# Fitting a nanobody to a glycoside hydrolase family 81 protein

A surface that mixes exposed hydrocarbon with charged and polar groups poses a chemical problem: a binder must cover the greasy parts without leaving the polar ones stripped of water and partners. Here that surface, built from helices, strands and loops, belonged to a glycoside hydrolase family 81 protein from Mycenaceae, possibly a single domain of it. All structures and binding effects below were computed, not measured.

Target sequence: MYTNPPTFCPNMRFTIFASALFAAVGLVHAADDRLLFTIPAGDSMDKFTADFTDACTNWQPALDQGLTFVEALVEPGDFSGKNADTEAKIVCSFTDGTTIETFTNDVAASLGATPA

Starting nanobody: QVQLQESGGGLVAAGGSLRLSCAASGNTFGIIVMGWYRQAPGKERELVASISRDGIANYADSVKGRFTISRDNAKNTVYLAMASLKPEDTAVYYCAAIKPRELTPSGSIREVDQYWGQGTQVTVSS

Structure prediction before any mutation:
């Protein structure tokens, strides 16, 4: 969902007992597949976001398995909301129609991003 | 608990165009992917195009450049614009939606449910 923020989020606001759900965008990131990475040296966050999104959506090992793209997410900053120009929380995920599979570490490594 | 209704199929001459629509109803909150599959006689069902909730589209190689998937989130509807149609595109086209089955308190989306429409026939004549 979403994104974000927003608002999504929402989220805002809970938000009065939107308690099991999400604002601004939808929401179902309660499973937190996001991983924190330092973006490649010399990249802006905008460039990294474009590169990660492109690499994830075209991730050949997933496409070779016939998987369906689900999400390429880049949220600037760490889990405390700091370091938004050098770190990002990221996800790359696909599905076979039964489960979600993630390729986040592999895609990040291919771009030179490193775990933070 | 998600119902999918396709429309827009039919007979068209080669080189022509069609636009398929798929409206989702029922418990549509949380659908993460919608897409189109097709099955020609004697062949396995194959992915044609998909679009994520964030609007990222993917296409089978055989349709790139000719087909465009789009989504109207306000109407819970996905569309497949098909141009430059070939006899090889003849098939039953099925709409699909993918929705996470349940989030656990520990937070992973691991299992999904996949929902299908009834199919709409597309026939491309020479």
């Amino acid at each position: 969902m979403y994104t974000n923020p927003p608002t999504f989020c929402p989220n805002m606001r809970f938000t009065i007992f939107a308690s099991a759900l999400f604002a601004a965008v939808g929401l179902v990131h309660a499973a937190d597949d996001r991983l924190l990475f330092t973006i490649p040296a010399g990249d802006s966050m905008d460039k990294f976001t474009a590169d990660f999104t492109d690499a994830c959506t075209n991730w050949q090992p997933a496409l070779d398995q016939g998987l369906t793209f689900v999400e390429a997410l880049v949220e600037p900053g760490d889990f405390s909301g700091k370091n938004a120009d050098t770190e990002a929380k990221i996800v790359c995920s696909f599905t076979d129609g039964t489960t979600i599979e993630t390729f986040t570490n592999d895609v990040a490594a291919s771009l030179g991003a490193t775990p933070a | 608990q998600v119902q999918l209704q396709e429309s827009g199929g039919g007979l068209v001459a080669a080189g022509g165009s069609l636009r398929l629509s798929c409206a989702a109803s029922g418990n549509t909150f949380g659908i993460i992917v919608m897409g189109w599959y097709r099955q020609a006689p004697g062949k396995e069902r194959e992915l044609v195009a998909s679009i994520s909730r964030d609007g990222i589209a993917n296409y089978a190689d055989s349709v790139k450049g000719r087909f465009t998937i789009s989504r109207d989130n306000a109407k819970n509807t996905v569309y497949l614009a098909m141009a430059s149609l070939k006899p090889e595109d003849t098939a039953v086209y099925y709409c699909a939606a993918i929705k996470p089955r349940e989030l656990t308190p520990s937070g992973s989306i691991r299992e999904v449910d996949q929902y299908w429409g009834q199919g709409t026939q597309v026939t491309v004549s020479s």

Numbering runs sequentially along each chain, without an antibody scheme. Mutations are always in the binder, and each candidate was compared with the reference, the best design up to that point.

Initially, the nanobody's CDR1 loop lay against target Leu21 and Val70, CDR2 against Tyr2, Thr57 and Phe69, and CDR3 against Val28, Ala31 and the stretch from Thr95 to Ile100.

## 1. Arg110Ile

The Arg110Ile variant was predicted to bind the target worse. In CDR3, Arg110 had formed a backbone hydrogen bond with target Ile100. Isoleucine can make the same bond, so that contact did not explain the result, and the variant could not be placed reliably. The starting design remained the reference.

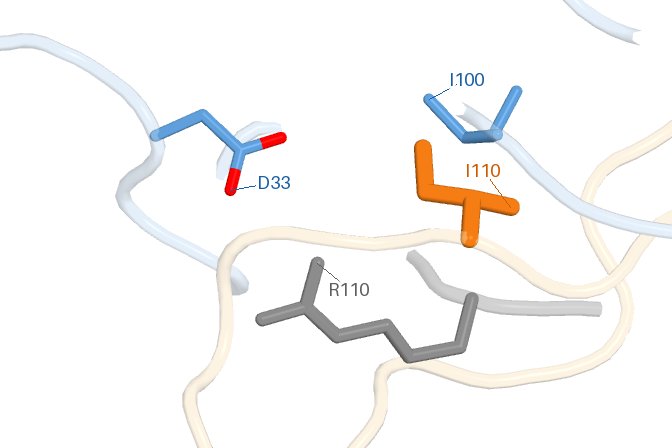
Arg110Ile laid onto the earlier pose near target Asp33 and Ile100, with the old side chain gray, the new one orange and target residues blue. In every panel, a dashed line is a polar contact in that particular model; some don't hold up in repeat predictions, and the text doesn't count them.

## 2. Ser52Gly

Ser52Gly was modeled next and appeared to impair binding. Ser52, in CDR2, had rested against target Phe69, whereas the variant's pose was uncertain. Glycine may have removed that support or loosened the loop. It was not kept.

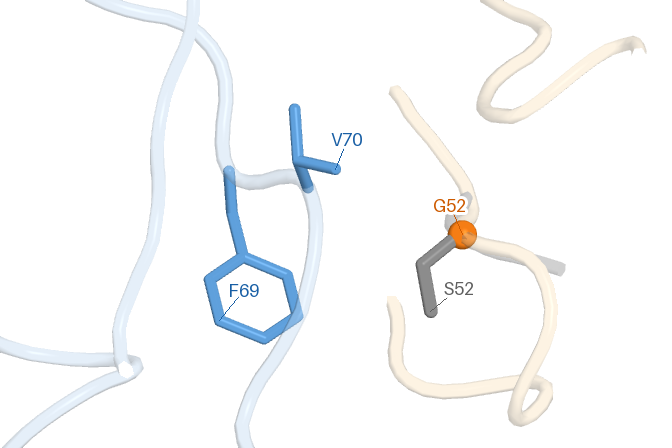
Ser52Gly laid onto the earlier pose near target Phe69 and Val70.

## 3. Ser108Gln

With Ser108Gln, predicted binding came out about equal to the reference. This CDR3 serine had only grazed target Ala31. The pose shifted, but the longer amide found no consistent partner, and the reference stood.

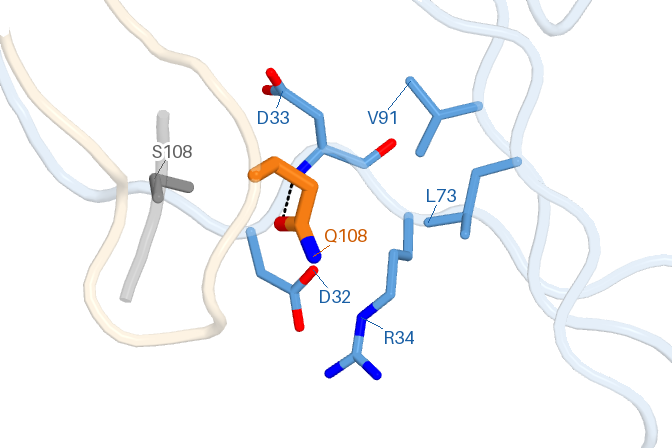
Ser108Gln near target Asp32, Asp33 and Arg34, with the old binder laid onto the new pose.

## 4. Ser52Tyr

In the Ser52Tyr variant, the predicted association was weaker than in the reference. A ring might seem a natural partner for target Phe69, but no dependable pose emerged. The space that held serine was perhaps too small for tyrosine, which was dropped.

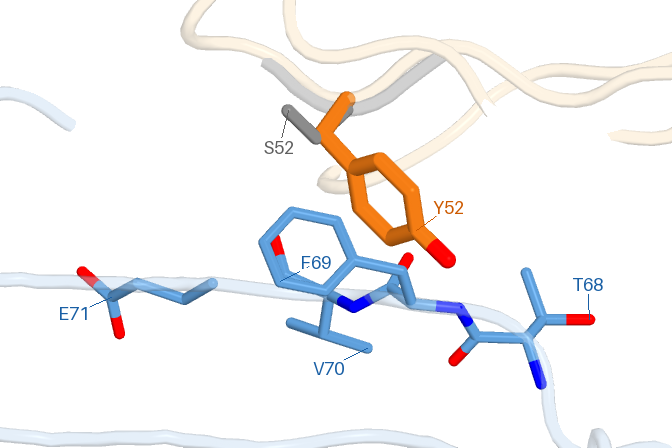
Ser52Tyr laid onto the earlier pose near target Thr68, Phe69 and Val70.

## 5. Asp54Gly

Mutant Asp54Gly showed diminished binding in the prediction. Asp54, in CDR2, had sat near the like charge of target Glu71, yet removing it left the pose unresolved. Added loop flexibility may have outweighed any relief from repulsion, and aspartate stayed.

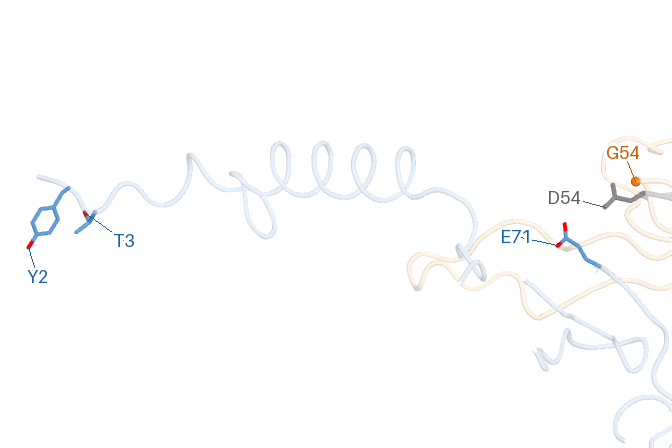
Asp54Gly near target Tyr2 and Glu71.

## 6. Ile56Trp + Asn58Lys + Glu111Tyr

The Ile56Trp + Asn58Lys + Glu111Tyr variant was predicted to bind worse. In CDR2, Ile56 had leaned on target Thr57 and Phe69, and Asn58 had hydrogen-bonded to the Thr57 backbone. CDR3's Glu111 had skimmed target Thr98 and Thr99. The larger replacements gave no trustworthy pose and were discarded, with none individually to blame.

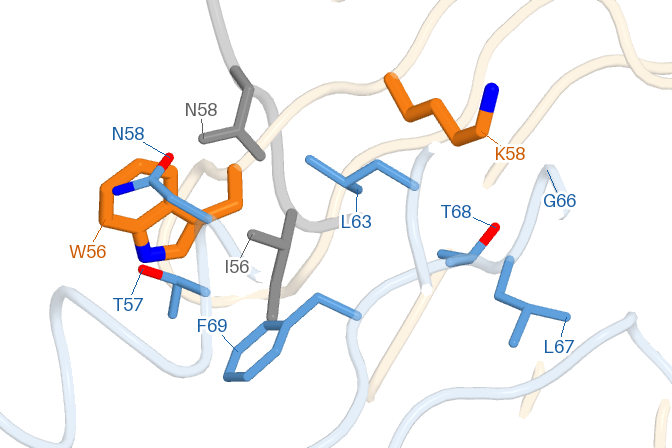
Ile56Trp and Asn58Lys near target Thr57, Leu63 and Phe69.

## 7. Ser50Leu + Ile98His

Modeling Ser50Leu + Ile98His suggested impaired binding. CDR2's Ser50 had brushed target Thr68, and CDR3's Ile98 had lain against target Thr95. Either added bulk or added polarity could account for the variant's uncertain placement. Neither mutation was kept.

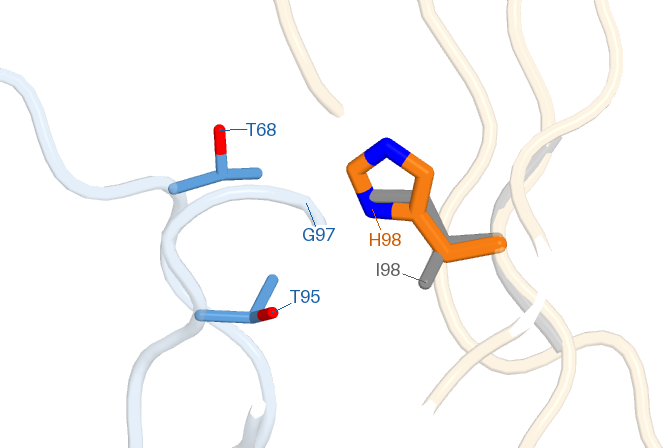
Ile98His laid onto the earlier pose near target Thr68 and Thr95.

## 8. Gly107His

With Gly107His, predicted binding came out stronger than for the reference. CDR3's Gly107 had offered only a backbone hydrogen bond to target Ala31. In a shifted pose, histidine hydrogen-bonded to target Asp32, paired backbones with Asp33, and rested against Arg34 and Leu73. A polar ring plausibly suited this mixed patch because it supplied both hydrogen bonding and a flat face.

Nearby, binder Ser106 gained a hydrogen bond to target Glu71, Ser108 gained one to the Ala31 backbone, and Arg110 settled against Ala31. This became the reference.

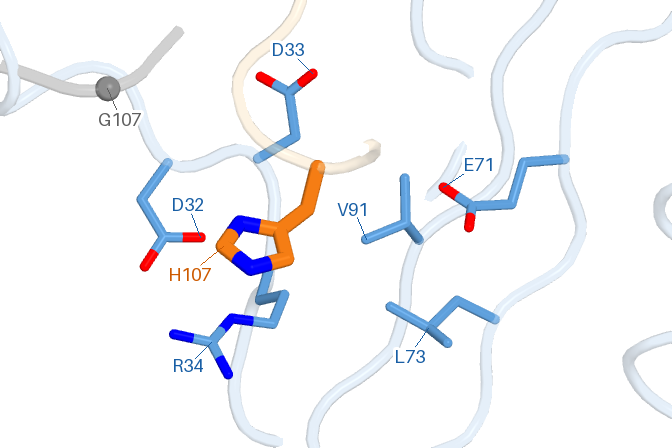
Gly107His near target Asp32, Asp33, Arg34 and Leu73, with the old binder laid onto the new pose.

## 9. Ser106Ile + Glu111Lys

In the Ser106Ile + Glu111Lys variant, the predicted association was stronger than in the reference. Ile106 traded serine's hydrogen bond to target Glu71 for nonpolar contact with Val70 and Glu71. Lys111, like the glutamate before it, scarcely reached target Thr98 and Thr99. Either greater burial or a charge better matched to this acidic site could have helped. Both mutations were carried forward.

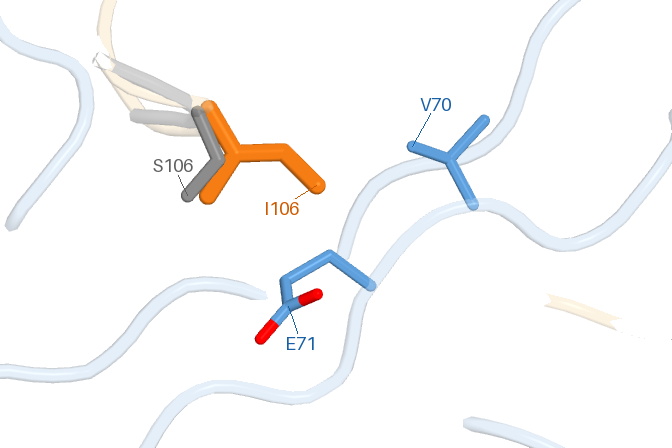
Ser106Ile near target Val70 and Glu71.

## 10. Arg110Leu

Mutant Arg110Leu showed greatly diminished binding in the prediction. By now Arg110 formed a salt bridge with target Asp33. Leucine kept the backbone bond to target Ile100 but lost that bridge, and binder His107 lost its hydrogen bond to Asp32. Leaving these acids without partners was probably costly. The reference was unchanged.

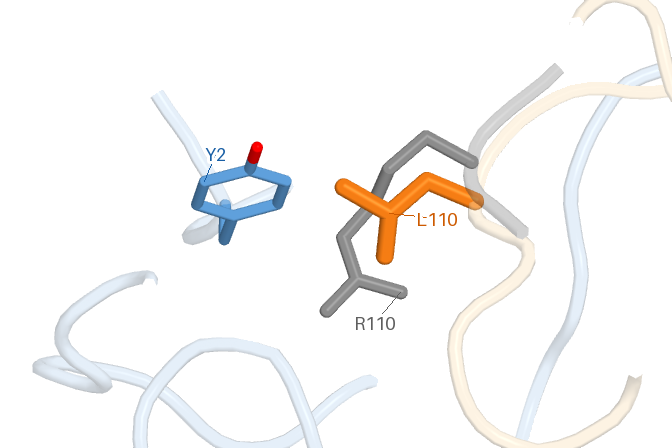
Arg110Leu with target Tyr2 drawn and the old binder laid onto the new pose.

## 11. Ser52Thr

The Ser52Thr variant was predicted to bind about equally well. Threonine, only a methyl group larger, preserved the contact with target Phe69. Binder Ile98 gained contact with target Thr68, and His107 switched its hydrogen bond from Asp32 to Arg34, while binder Ile32 and Ile56 left target Val70 and Thr57, respectively. These changes apparently balanced, and serine stayed.

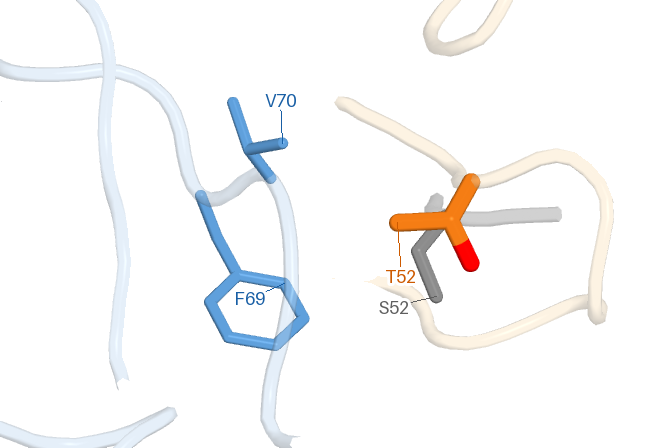
Ser52Thr near target Phe69 and Val70.

## 12. Ile98Val + Ile106Tyr + Arg110Tyr

Ile98Val + Ile106Tyr + Arg110Tyr appeared in the model to impair binding severely. The pose shifted: the shorter Val98 hardly reached target Thr95, and Tyr106 lay on Asp32 and Arg34 instead of Val70 and Glu71. Tyr110 lost both the Asp33 salt bridge and the Ile100 backbone bond.

Binder Val112 gained contact with target Thr99, but hydrogen bonds from His107 to Asp32 and Asp33, and from framework Tyr37 to Thr68, disappeared. The combination seemed to dismantle the polar network and was rejected.

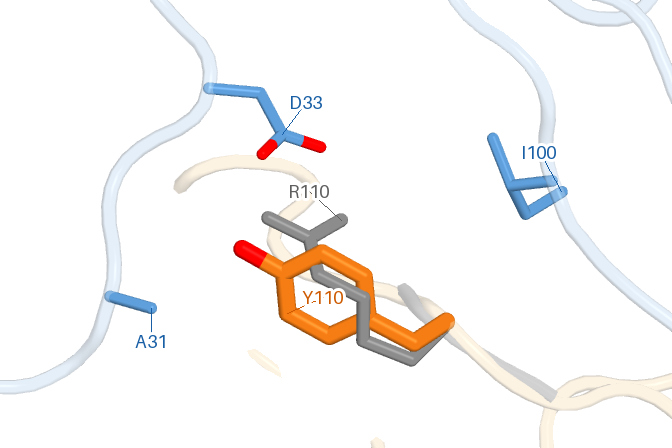
Arg110Tyr near target Ala31, Asp33 and Ile100, with the old binder laid onto the new pose.

## 13. Asp54Tyr + Ile56Phe + Ser108Asp

With Asp54Tyr + Ile56Phe + Ser108Asp, predicted binding came out far weaker, and no credible pose was found. The rings may have crowded CDR2 near target Glu71 and Phe69. Alternatively, replacing Ser108, which had bonded to the Ala31 backbone, may have put an acid too near the target's own. None was retained.

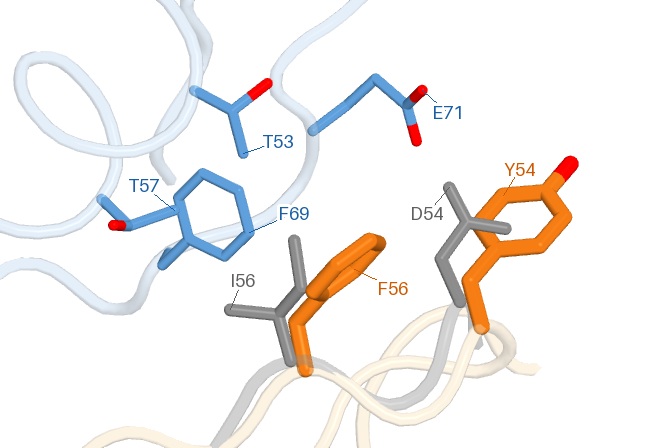
Ile56Phe and Asp54Tyr laid onto the earlier pose near target Thr57, Phe69 and Glu71.

## 14. Ser50Glu + Asn58Ser + Asp113Tyr

In the Ser50Glu + Asn58Ser + Asp113Tyr variant, the predicted association was much weaker. Ser50 and CDR3's Asp113 had been marginal contacts of target Thr68 and Gly97, respectively. Serine at 58 may have been too short to replace asparagine's bond to the Thr57 backbone, but without a reliable pose the cause stayed open. The reference held.

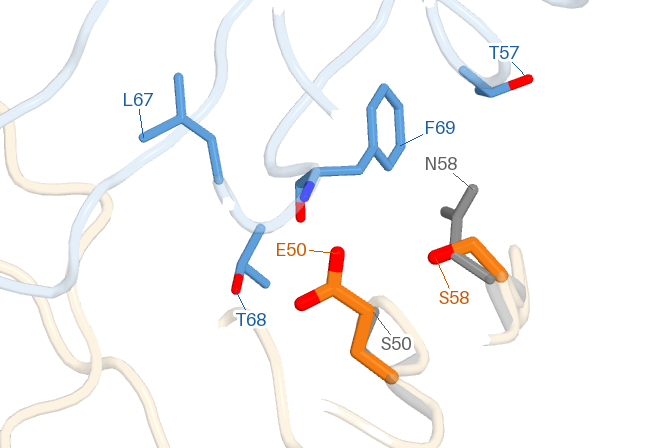
Asn58Ser and Ser50Glu laid onto the earlier pose near target Thr57, Thr68 and Phe69.

## 15. Asn58Gln

Mutant Asn58Gln showed enhanced binding in the prediction. One extra methylene let the amide exchange its bond with the target Thr57 backbone for bonds with the Leu67 and Phe69 backbone, while the side chain nestled against Leu63, Thr68 and Phe69. The same chemistry at longer reach apparently fitted this strand edge better. Gln58 joined the reference.

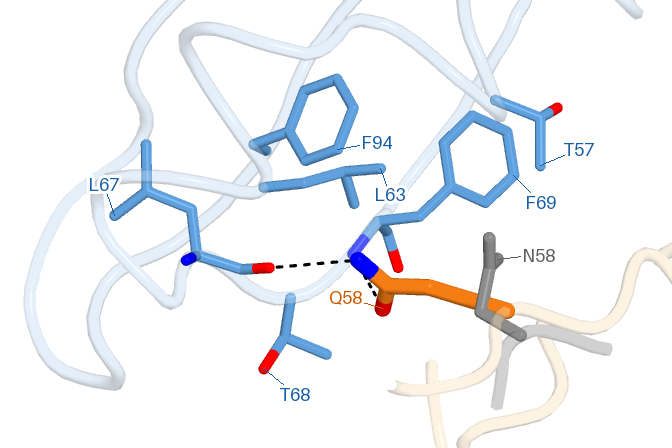
Asn58Gln near target Thr57, Leu63, Leu67 and Phe69.

## 16. Ser52Thr + Ser108Arg + Arg110Ile

The Ser52Thr + Ser108Arg + Arg110Ile variant was predicted to bind better. Thr52 stayed against target Phe69. Arg108 replaced serine's bond to the Ala31 backbone with salt bridges to Asp33 and Glu71. Ile110 gave up arginine's Asp33 bridge, Ala31 contact and Ile100 backbone bond, only grazing target residues 98 to 100.

Binder Ile106 moved from target Val70 and Glu71 to Asp32, and Val33 left Val70, while Thr104 gained Ala31 and Val112 gained Thr95. Arg108 plausibly took over the pairing with Asp33, making Arg110 dispensable, although no candidate isolated its effect. All three were carried forward.

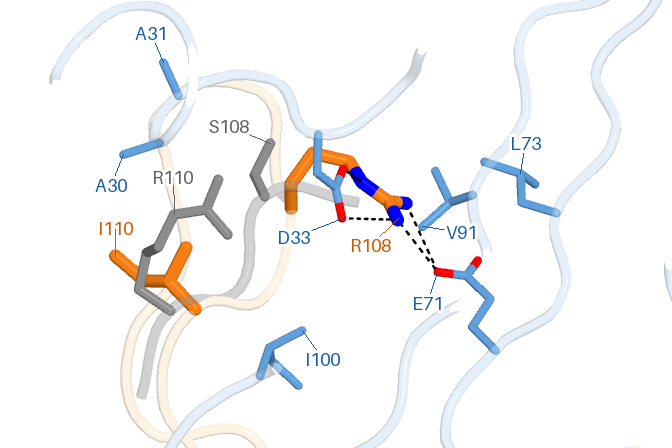
Arg110Ile and Ser108Arg near target Asp33, Glu71 and Ile100.

## 17. Ile110Met

When Ile110Met was modeled, it appeared to impair binding. Methionine touched target Thr98, Thr99 and Ile100 as lightly as isoleucine had. Binder Ile98 regained Thr95 and Ile106 returned from Asp32 to Val70 and Glu71, but Thr104 lost Ala31 and Arg108 lost its Asp33 bridge. The harm therefore seemed indirect, through loop rearrangement. Isoleucine stayed.

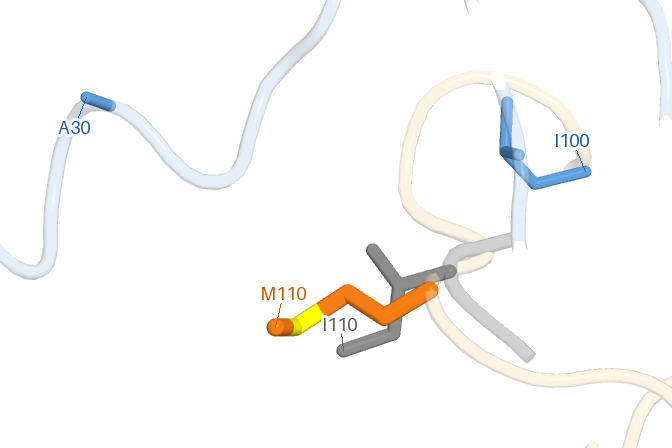
Ile110Met near target Ala30 and Ile100.

## 18. Val112Pro

With Val112Pro, predicted binding came out far weaker. CDR3's Val112 had fitted against target Thr95, Gly97 and Thr98 and paired backbones with Thr98. Proline lacks an amide hydrogen and restricts the chain, which may explain why no convincing pose remained. It was rejected.

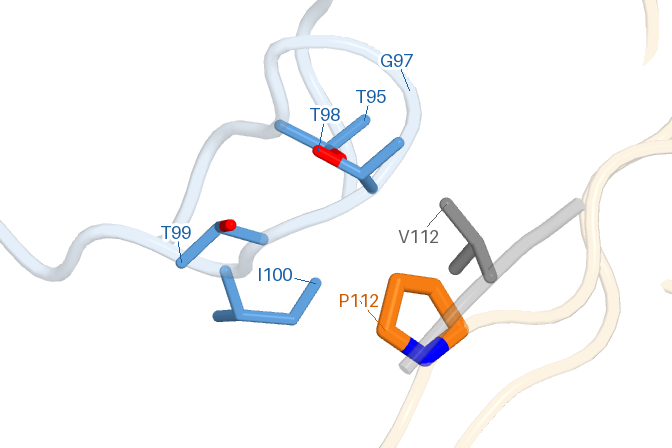
Val112Pro near target Thr95, Gly97 and Thr98.

## What the target favored

Candidate 16 was the best overall, with a confidently modeled interface and far stronger predicted binding than the start. It carried Ser52Thr + Asn58Gln + Ser106Ile + Gly107His + Ser108Arg + Arg110Ile + Glu111Lys.

Final nanobody: QVQLQESGGGLVAAGGSLRLSCAASGNTFGIIVMGWYRQAPGKERELVASITRDGIAQYADSVKGRFTISRDNAKNTVYLAMASLKPEDTAVYYCAAIKPRELTPIHRIIKVDQYWGQGTQVTVSS

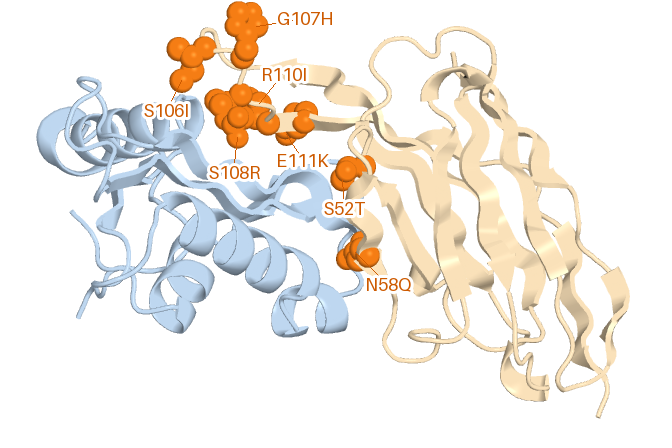
The final complex, with the target pale blue, the binder pale orange and side chains that differ from the start as orange spheres.

Around target Phe69, the predictions favored a small serine or threonine at binder position 52, isoleucine retained at 56, and glutamine at 58 to reach the exposed backbone. Binder Tyr37 and Ile98 met the neighboring Thr68.

At the acidic patch, they favored a positive partner for target Asp33, supplied finally by Arg108, which also reached Glu71. Histidine at 107 helped when introduced, although it was not among the final model's main contacts, where Thr104 and Ile106 met target Ala31 and Asp32.

Along target residues 95 to 100, the favored design used nonpolar Ile109 and Val112, with Lys111 alongside and a backbone at 112 free to hydrogen-bond.

The predictions disfavored glycine at 52 or 54, tyrosine at 52, methionine in place of Ile110, proline at 112, and removing Arg110 without another arginine to partner Asp33. Aromatic rings at 54 or 56 also fared poorly, though only in combination with other mutations.